Design review: an antibody Fv against a DsrE family protein from Methylocystis

The starting design was an antibody Fv, a paired VH and VL, placed against a helical face of the target and the loops beside it. Structures and outcomes alike were computed, not measured: every effect on binding was read from how a structure prediction model scored the interface. Residues are numbered sequentially along each chain.

Target sequence: MDRRGVFRGTLAAAAGWFGVARAVGEERAPMKVVYHLSDFDKADFVLHNMRVHYEHATGPTTLALVVHGPAVRAFHRDGSGVTQERFAGLSKRGVTPYICAVALRGHNMEEKDLTPGFQVVEAGTVRLAELQRDGYLYIRP

Starting design: VH: EVQLVESGGGLIQPGGSLRLSCAASGLDIIFYLMSWVRQAPGKGLEWVSVIGIEGKTQYADSVKGRFTISRDNSKNTLYLQMNSLRAEDTAVYYCARREDYEPSWGQGTLVTVSS VL: DIQMTQSPSSLSASVGDRVTITCQASQDVFPFLNWYQQKPGKAPKLLIYDASTLQTGVPSRFSGSGSGTDFTFTISSLQPEDIATYYCQQSKTDIRTFGQGTRLEIK

Structure prediction before any mutation:
């Protein structure tokens, strides 16, 4: 009868509770992460890091990508096929990709010049700040 | 569940033409880099050609100008048109997709170029 | 084209031996370097991708390491079923070049 920790811990529900029954994944909020890509030469490395992130994730995971600066050139539809394939693979996994309109204009690109799948935002840095305010952890490989 | 099935190989005289086909199931080839890789008898693997998601094609120097990679998205099928065939083109030809998810290879189709 | 130079061309070893195969790229390909195993009459089988990551279902006696241009494939304790030809392949570019292969035999 004095096993309050055991049975009351079975409020199966109380915070900090009660054996390992509380590690069930469906009730955990997903880990949210935004990857920041601004360097052209790092495009494939960042995309690779995001895939590795999914492969090693131990719980629900939401990844976003924000592309701005010179890196927008890596996603020209006439560009690297391997970059396009890596990007498409992440999109199939549910990555939300954003690309900076200011950066596109600065590099003489329009949305029609991009490999499909991006959400164009006016300013990439603003989107990064919004995502972080919304609880996204920030990674720049 | 992913299957790549090559067909169209056979015996052909030098200077002849063949078209290889690779029928895909369990994946939609428009989302992947699709490649042809060949292996001459007793020799190593040699990359031949690739077609990208946006349709960009590239070829090994040894086949450039003679071979054309293409795809028919409505049939989910990759092709290799081989013209002006030479004895050194004799090989097993594999259809392959990139490794990003898990690489898939067909079982190969034999092309023999001989008088 | 990125050239891949694989060494040795052939190798004989006893069951239980540690086997090492090297691969050198003409330019930096890290981490986009793969190792394939091919048995006679079969399509190549991916063992290791991204230089050091084992493909699902591949025994832990296989490993890969390296960076930049220099890569190493290792079998920590050779088994009879490991008789095959092994290839490195770079996947950094659309043109995915292979090393010339290493034929592995049991003494």
């Amino acid at each position: 009868m004095d096993r309050r920790g055991v049975f009351r811990g079975t409020l199966a529900a109380a915070a900090g509770w009660f054996g390992v029954a509380r590690a069930v994944g469906e009730e955990r909020a997903p880990m949210k992460v935004v990857y920041h890509l601004s360097d052209f030469d790092k495009a494939d490395f960042v995309l690779h890091n995001m895939r590795v992130h999914y492969e090693h994730a131990t719980g629900p995971t939401t990844l976003a990508l924000v592309v701005h600066g010179p890196a927008v050139r890596a996603f020209h539809r006439d560009g690297s096929g391997v970059t396009q394939e890596r990007f498409a693979g992440l999109s199939k996994r549910g990555v939300t990709p954003y690309i900076c309109a200011v950066a596109l204009r600065g590099h003489n690109m329009e949305e029609k010049d991009l490999t499909p799948g991006f959400q164009v935002v006016e300013a990439g840095t603003v989107r990064l700040a919004e995502l972080q305010r919304d609880g996204y952890l920030y990674i720049r490989p | 569940e992913v299957q790549l099935v090559e067909s169209g190989g056979g015996l052909i005289q030098p200077g002849g033409s063949l078209r290889l086909s690779c029928a895909a199931s369990g994946l939609d080839i428009i989302f992947y880099l699709m490649s042809w890789v060949r292996q001459a008898p007793g020799k190593g693997l040699e990359w031949v050609s690739v077609i990208g998601i946006e349709g960009k094609t590239q070829y090994a120097d040894s086949v450039k100008g003679r071979f054309t990679i293409s795809r028919d998205n409505s049939k989910n099928t990759l092709y290799l048109q081989m013209n002006s065939l030479r004895a050194e083109d004799t090989a097993v030809y594999y259809c392959a997709r990139r490794e990003d998810y898990e690489p898939s290879w067909g079982q190969g189709t034999l092309v023999t170029v001989s008088s | 084209d990125i050239q891949m130079t694989q060494s040795p061309s052939s190798l004989s070893a006893s069951v239980g031996d540690r086997v090492t195969i090297t691969c050198q790229a003409s330019q930096d390909v890290f981490p986009f370097l793969n190792w394939y195993q091919q048995k006679p009459g079969k399509a190549p089988k991916l063992l290791i991708y991204d230089a050091s990551t084992l493909q699902t279902g591949v025994p832990s006696r296989f490993s890969g390491s390296g960076s930049g241009t220099d890569f190493t494939f290792t079998i920590s304790s050779l088994q009879p079923e490991d008789i095959a030809t092994y290839y490195c392949q770079q996947s950094k570019t659309d043109i995915r070049t292979f090393g010339q292969g290493t034929r592995l035999e049991i003494k």

In the starting model, VH covered one side of the site. Y32 and L33 in CDR-H1 met target K92 and the G81/V82/E85 patch, I53 and E54 in CDR-H2 reached Q84, E85 and R77, and D100 in CDR-H3 lay against R86. VL covered the other side. P31 and F32 in CDR-L1 sat on H48, D50 in CDR-L2 paired with R51, and in CDR-L3 S91, D94 and R96 met R86, G81/V82 and E85.

1. The first mutant carried VH I53L/E54R, both in CDR-H2. I53 had packed against target Q84 and E85, while E54 had formed a salt bridge with R77 and a hydrogen bond to T115. The mutant scored above the starting design and became the current lead. L53 kept its contact with E85, and R54 hydrogen-bonded to the backbone of R77 and packed on R77 and Q84, despite the like charge of R77. The mutations came together, so neither can be credited alone.

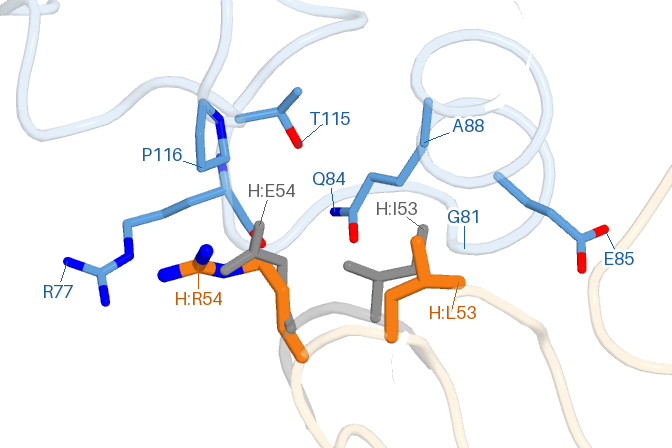
Close-up of VH I53L/E54R with target R77, G81, Q84, E85, A88, T115 and P116; old side chains are gray, new ones orange and target residues blue. In every panel, a dashed line is a polar contact in that particular model; the description keeps to bonds found in a majority of the models.

2. The next mutant paired VL F32Y in CDR-L1 with VL D94E in CDR-L3. F32 had packed on target D44, H48 and R86; D94 had hydrogen-bonded to the backbone of G81 and V82. Predicted binding was far weaker, and the lead stood. Y32 no longer packed on D44, and E94 kept only the bond to G81's backbone. Tyrosine adds a polar hydroxyl and glutamate adds length, so either may have fitted poorly; the pair does not say which.

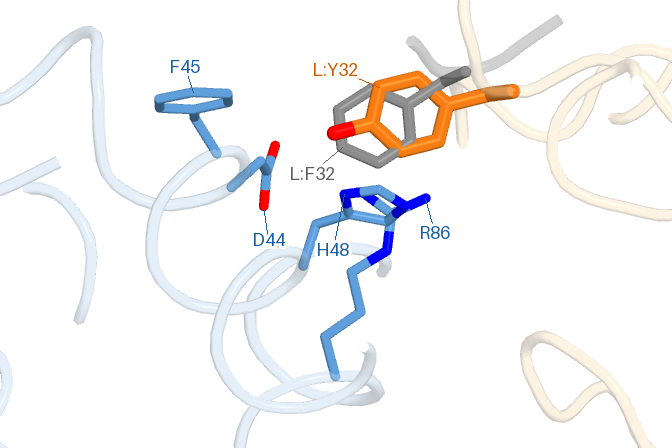
Close-up of VL F32Y with target D44, F45, H48 and R86.

3. VH L33N in CDR-H1 was then combined with VL D94H. In the earlier model L33 had packed on target G81, V82 and E85, with a backbone hydrogen bond to E85, and D94 had held the backbone of G81 and V82. The modelled interface deteriorated badly, and the lead was kept. Neither new residue was placed reliably, so no contacts can be read. Histidine lacks aspartate's negative charge, which may have mattered, but this pair could not separate the two changes.

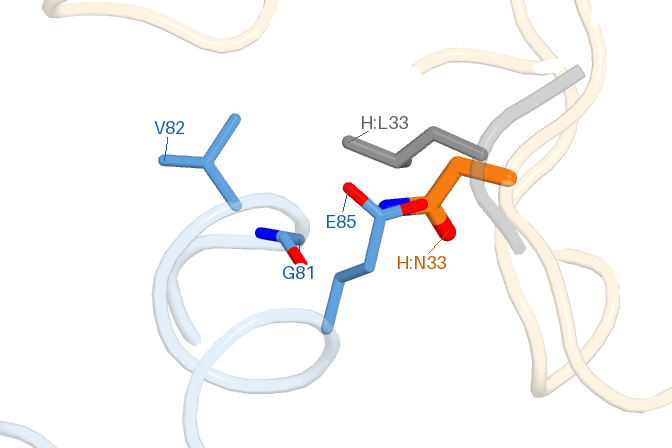
VH L33N laid onto the earlier design's pose, with target G81, V82 and E85.

4. VH L33N was next tested alone, replacing the same leucine on the G81/V82/E85 patch. It was inferior by the score, though less severely than the pair with D94H, and was not carried forward. N33 gained a hydrogen bond to the backbone of G81 but lost leucine's packing. Elsewhere, VH R98 lost its salt bridge with target E85 while VL R96 gained one. The loss of nonpolar surface probably outweighed the new polar contact in this background.

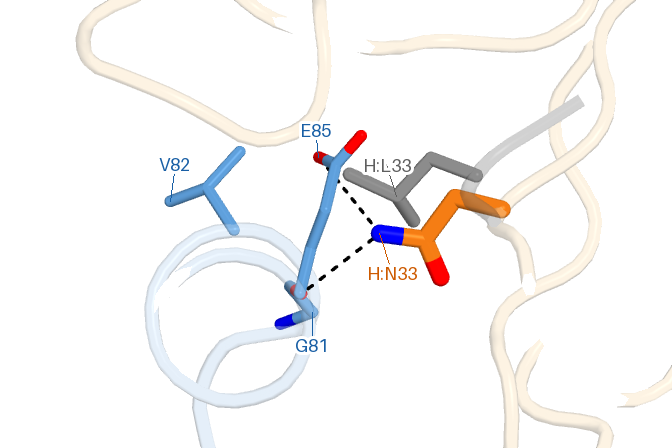
Close-up of VH L33N with target G81, V82 and E85.

5. VL Y49F changed a framework residue whose side chain had hydrogen-bonded to target E55. The score was essentially unchanged, so the lead stayed as it was. F49 made only a marginal contact with target R51. Phenylalanine lacks the tyrosine hydroxyl, so the bond to E55 was lost, apparently at little predicted cost.

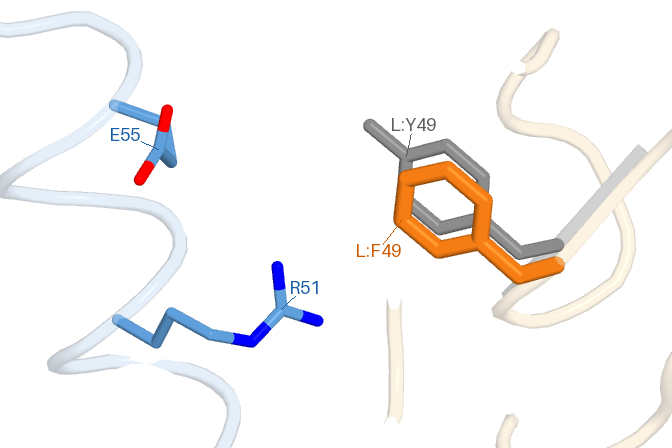
Close-up of VL Y49F with target R51 and E55.

6. VH D100S altered the CDR-H3 aspartate that had formed a salt bridge with target R86. Predicted binding was weaker, and the mutation was dropped. S100 made no lasting contact with the target, and VL Y49 also lost its bond to E55. Serine is neutral and cannot replace the salt bridge, which is the likeliest reason for the drop.

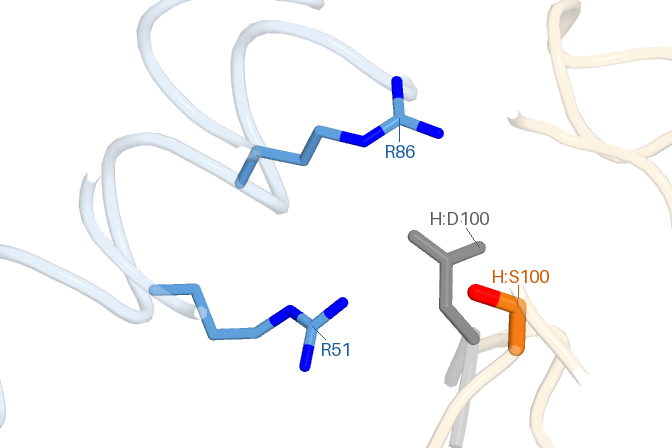
Close-up of VH D100S with target R51 and R86.

7. This mutant joined VH Y32L in CDR-H1 to VL D94N in CDR-L3. In the lead, Y32 made only slight contact with target E85 and K92, whereas D94 hydrogen-bonded to the backbone of G81 and V82 and packed on G81. The mutant scored far below the lead, which remained in place. Both new residues were modelled too uncertainly to assign contacts. Asparagine is close to aspartate in size but uncharged, so the lost charge may have contributed; Y32L could equally have done harm.

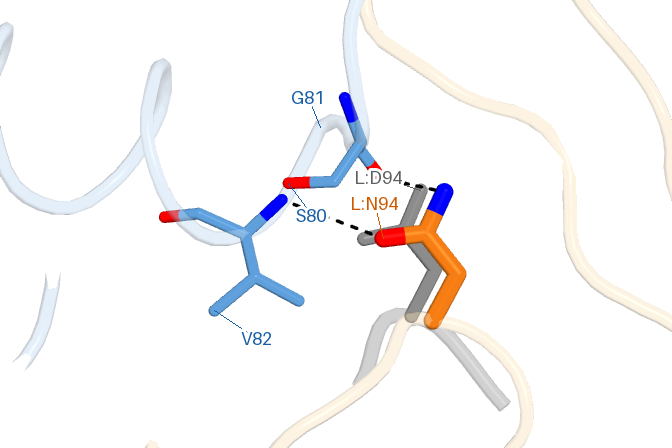
Close-up of VL D94N with target S80, G81 and V82.

8. VH L53V shortened the CDR-H2 leucine that packed on target E85. The modelled interface deteriorated, and leucine was retained. V53 still touched E85, while VL Y49 lost its bond to E55, a loss that had cost little in Y49F. Valine's smaller side chain probably filled the space less well.

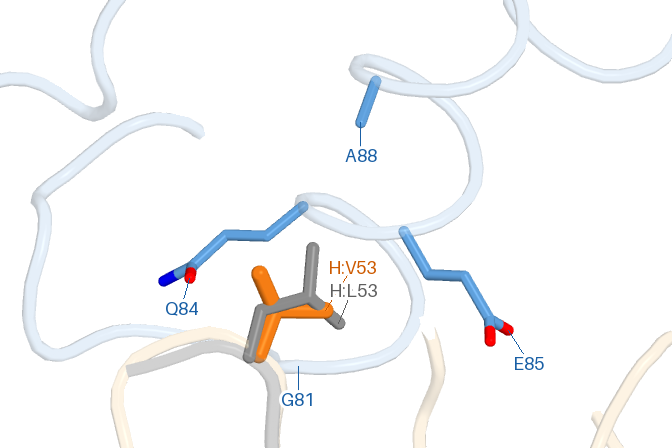
Close-up of VH L53V with target G81, Q84, E85 and A88.

9. VL R96Y replaced an arginine at the end of CDR-L3. R96 had bridged to target E85 in the starting model but had no lasting target contact in the lead. The mutant was superior by the score and became the new lead. Y96 had no lasting contact either; VH L53 gained packing on Q84, while VH L33 lost its contacts with E85. These shifts do not explain the gain.

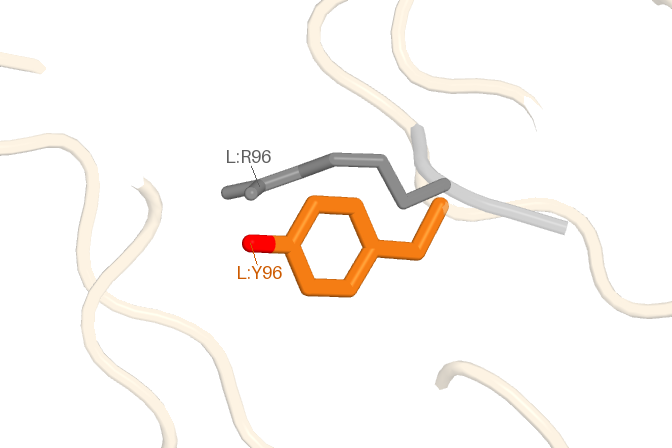
Close-up of VL R96Y, with no target residue near enough to be drawn.

10. VH D100E lengthened the acid that packed on target R86 and formed a salt bridge with it. The mutant scored below the lead, and D100 stayed. E100 kept the salt bridge but not the packing. As glutamate has the same charge, its extra length is the likely problem, and charge alone seems not to be enough here.

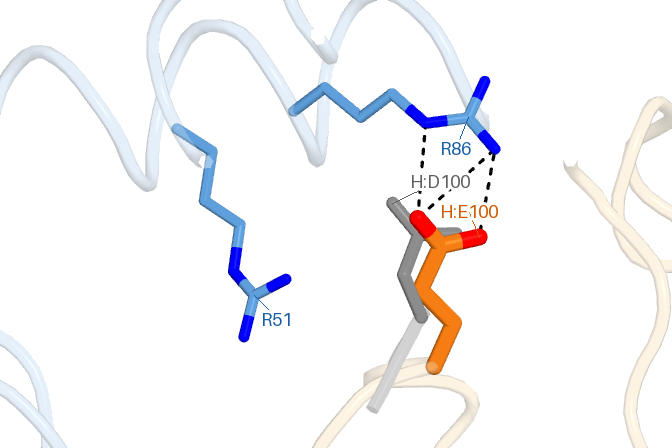
Close-up of VH D100E with target R51 and R86.

11. VH D100V put a nonpolar side chain at the same CDR-H3 position, again in place of the salt bridge and packing with target R86. Predicted binding was far weaker, and the lead was unchanged. V100 made no lasting contact. An uncharged, nonpolar residue offers little to an arginine, which fits the large loss.

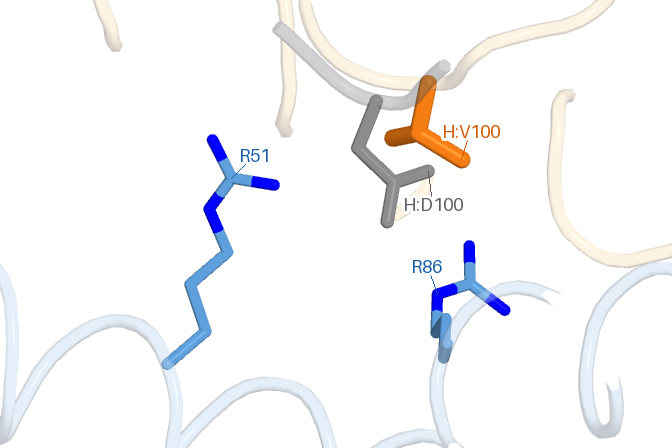
Close-up of VH D100V with target R51 and R86.

12. VH L33N returned, now with VH E99L in CDR-H3. L33 packed on target G81 and V82 in this lead, and E99 only grazed E85. The mutant scored above the lead and replaced it. N33 hydrogen-bonded to the backbone of G81, and its own backbone bonded to E85. L99 made no lasting contact, but VL Y96 now packed on V82. Removing an acid near acidic E85 may have helped, yet the pair leaves credit open, and L33N alone had scored worse in an earlier background.

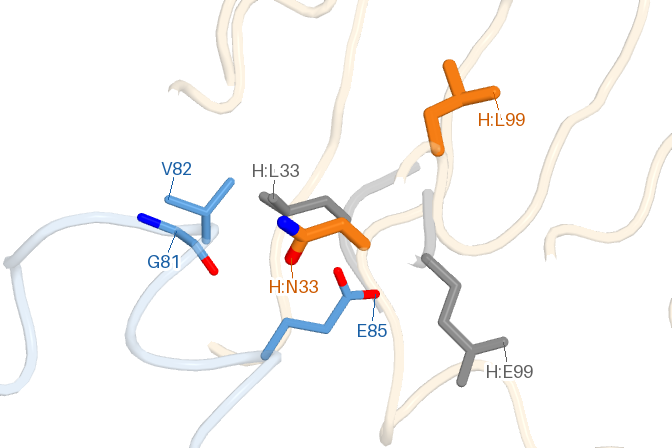
Close-up of VH L33N/E99L with target G81, V82 and E85.

13. VL K92L changed a CDR-L3 lysine that made slight contact with target V82 and R86. The modelled interface deteriorated sharply, and the lysine was kept. L92 gained a backbone hydrogen bond to R86, and VL P31 gained packing on F45, but VH F31 lost its packing on target K92. The listed contacts do not account for so large a drop.

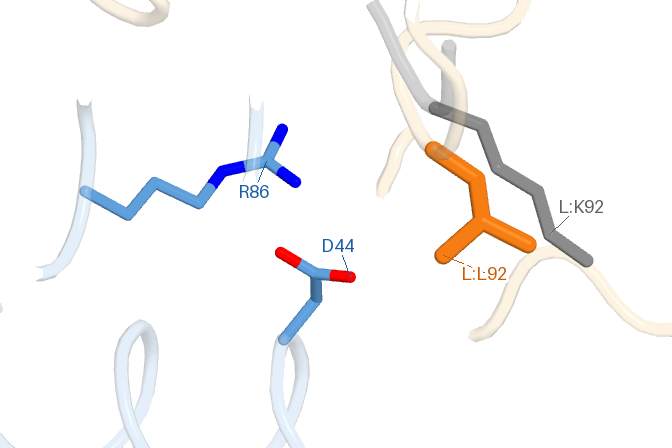
Close-up of VL K92L with target D44 and R86.

14. VH F31D replaced a CDR-H1 phenylalanine that packed on target K92. Predicted binding was stronger, and the mutant became the lead. D31 formed a salt bridge with K92. Exchanging an aromatic ring for a negative charge opposite a lysine is the likely source of the gain.

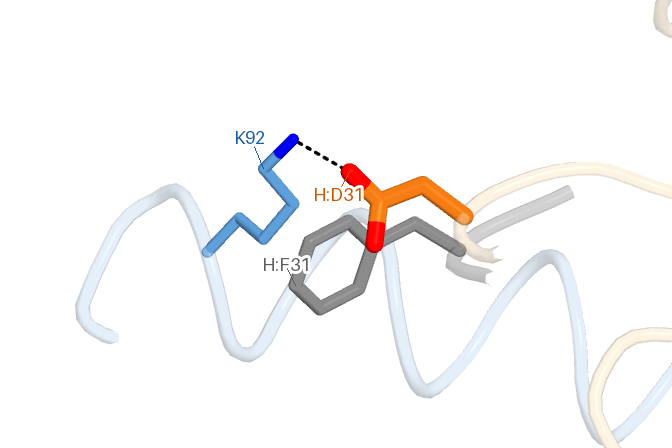
Close-up of VH F31D with target K92.

This last lead was the best design overall and scored far above the start. It carried VH F31D/L33N/I53L/E54R/E99L and VL R96Y.

Final design: VH: EVQLVESGGGLIQPGGSLRLSCAASGLDIIDYNMSWVRQAPGKGLEWVSVIGLRGKTQYADSVKGRFTISRDNSKNTLYLQMNSLRAEDTAVYYCARRLDYEPSWGQGTLVTVSS VL: DIQMTQSPSSLSASVGDRVTITCQASQDVFPFLNWYQQKPGKAPKLLIYDASTLQTGVPSRFSGSGSGTDFTFTISSLQPEDIATYYCQQSKTDIYTFGQGTRLEIK

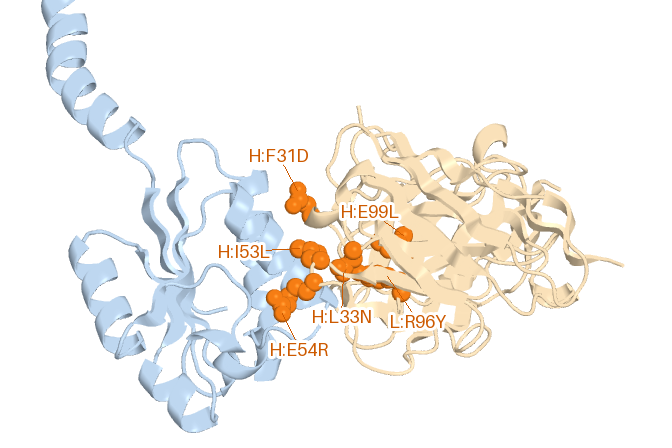
The whole final complex, with the target pale blue, the binder pale orange and the side chains that differ from the start shown as orange spheres.

What the predictions favored was a binder that matched the target's charges at a few points. Opposite target K92, an acid at VH 31 was expected to help more than an aromatic ring. Opposite R86, VH 100 called for aspartate itself: glutamate, serine and valine all scored lower, valine by far the most. At VH 53, near E85, leucine was preferred to the shorter valine, though its advantage over isoleucine was tested only alongside E54R.

VH 33 depended on its surroundings. Asparagine hurt alone but belonged to a better design once VL Y96 and VH L99 were present. VL Y96 itself was expected to help, for reasons the contacts leave unclear. On the light chain, D94 by G81 and F32 by H48 and R86 are best kept, with some doubt, because their replacements were tried only in combinations. VL K92 is also best left alone, at least in place of leucine, while VL Y49 tolerated phenylalanine. The main things to avoid are losing the acid opposite R86 and judging VH 33 apart from its neighbors.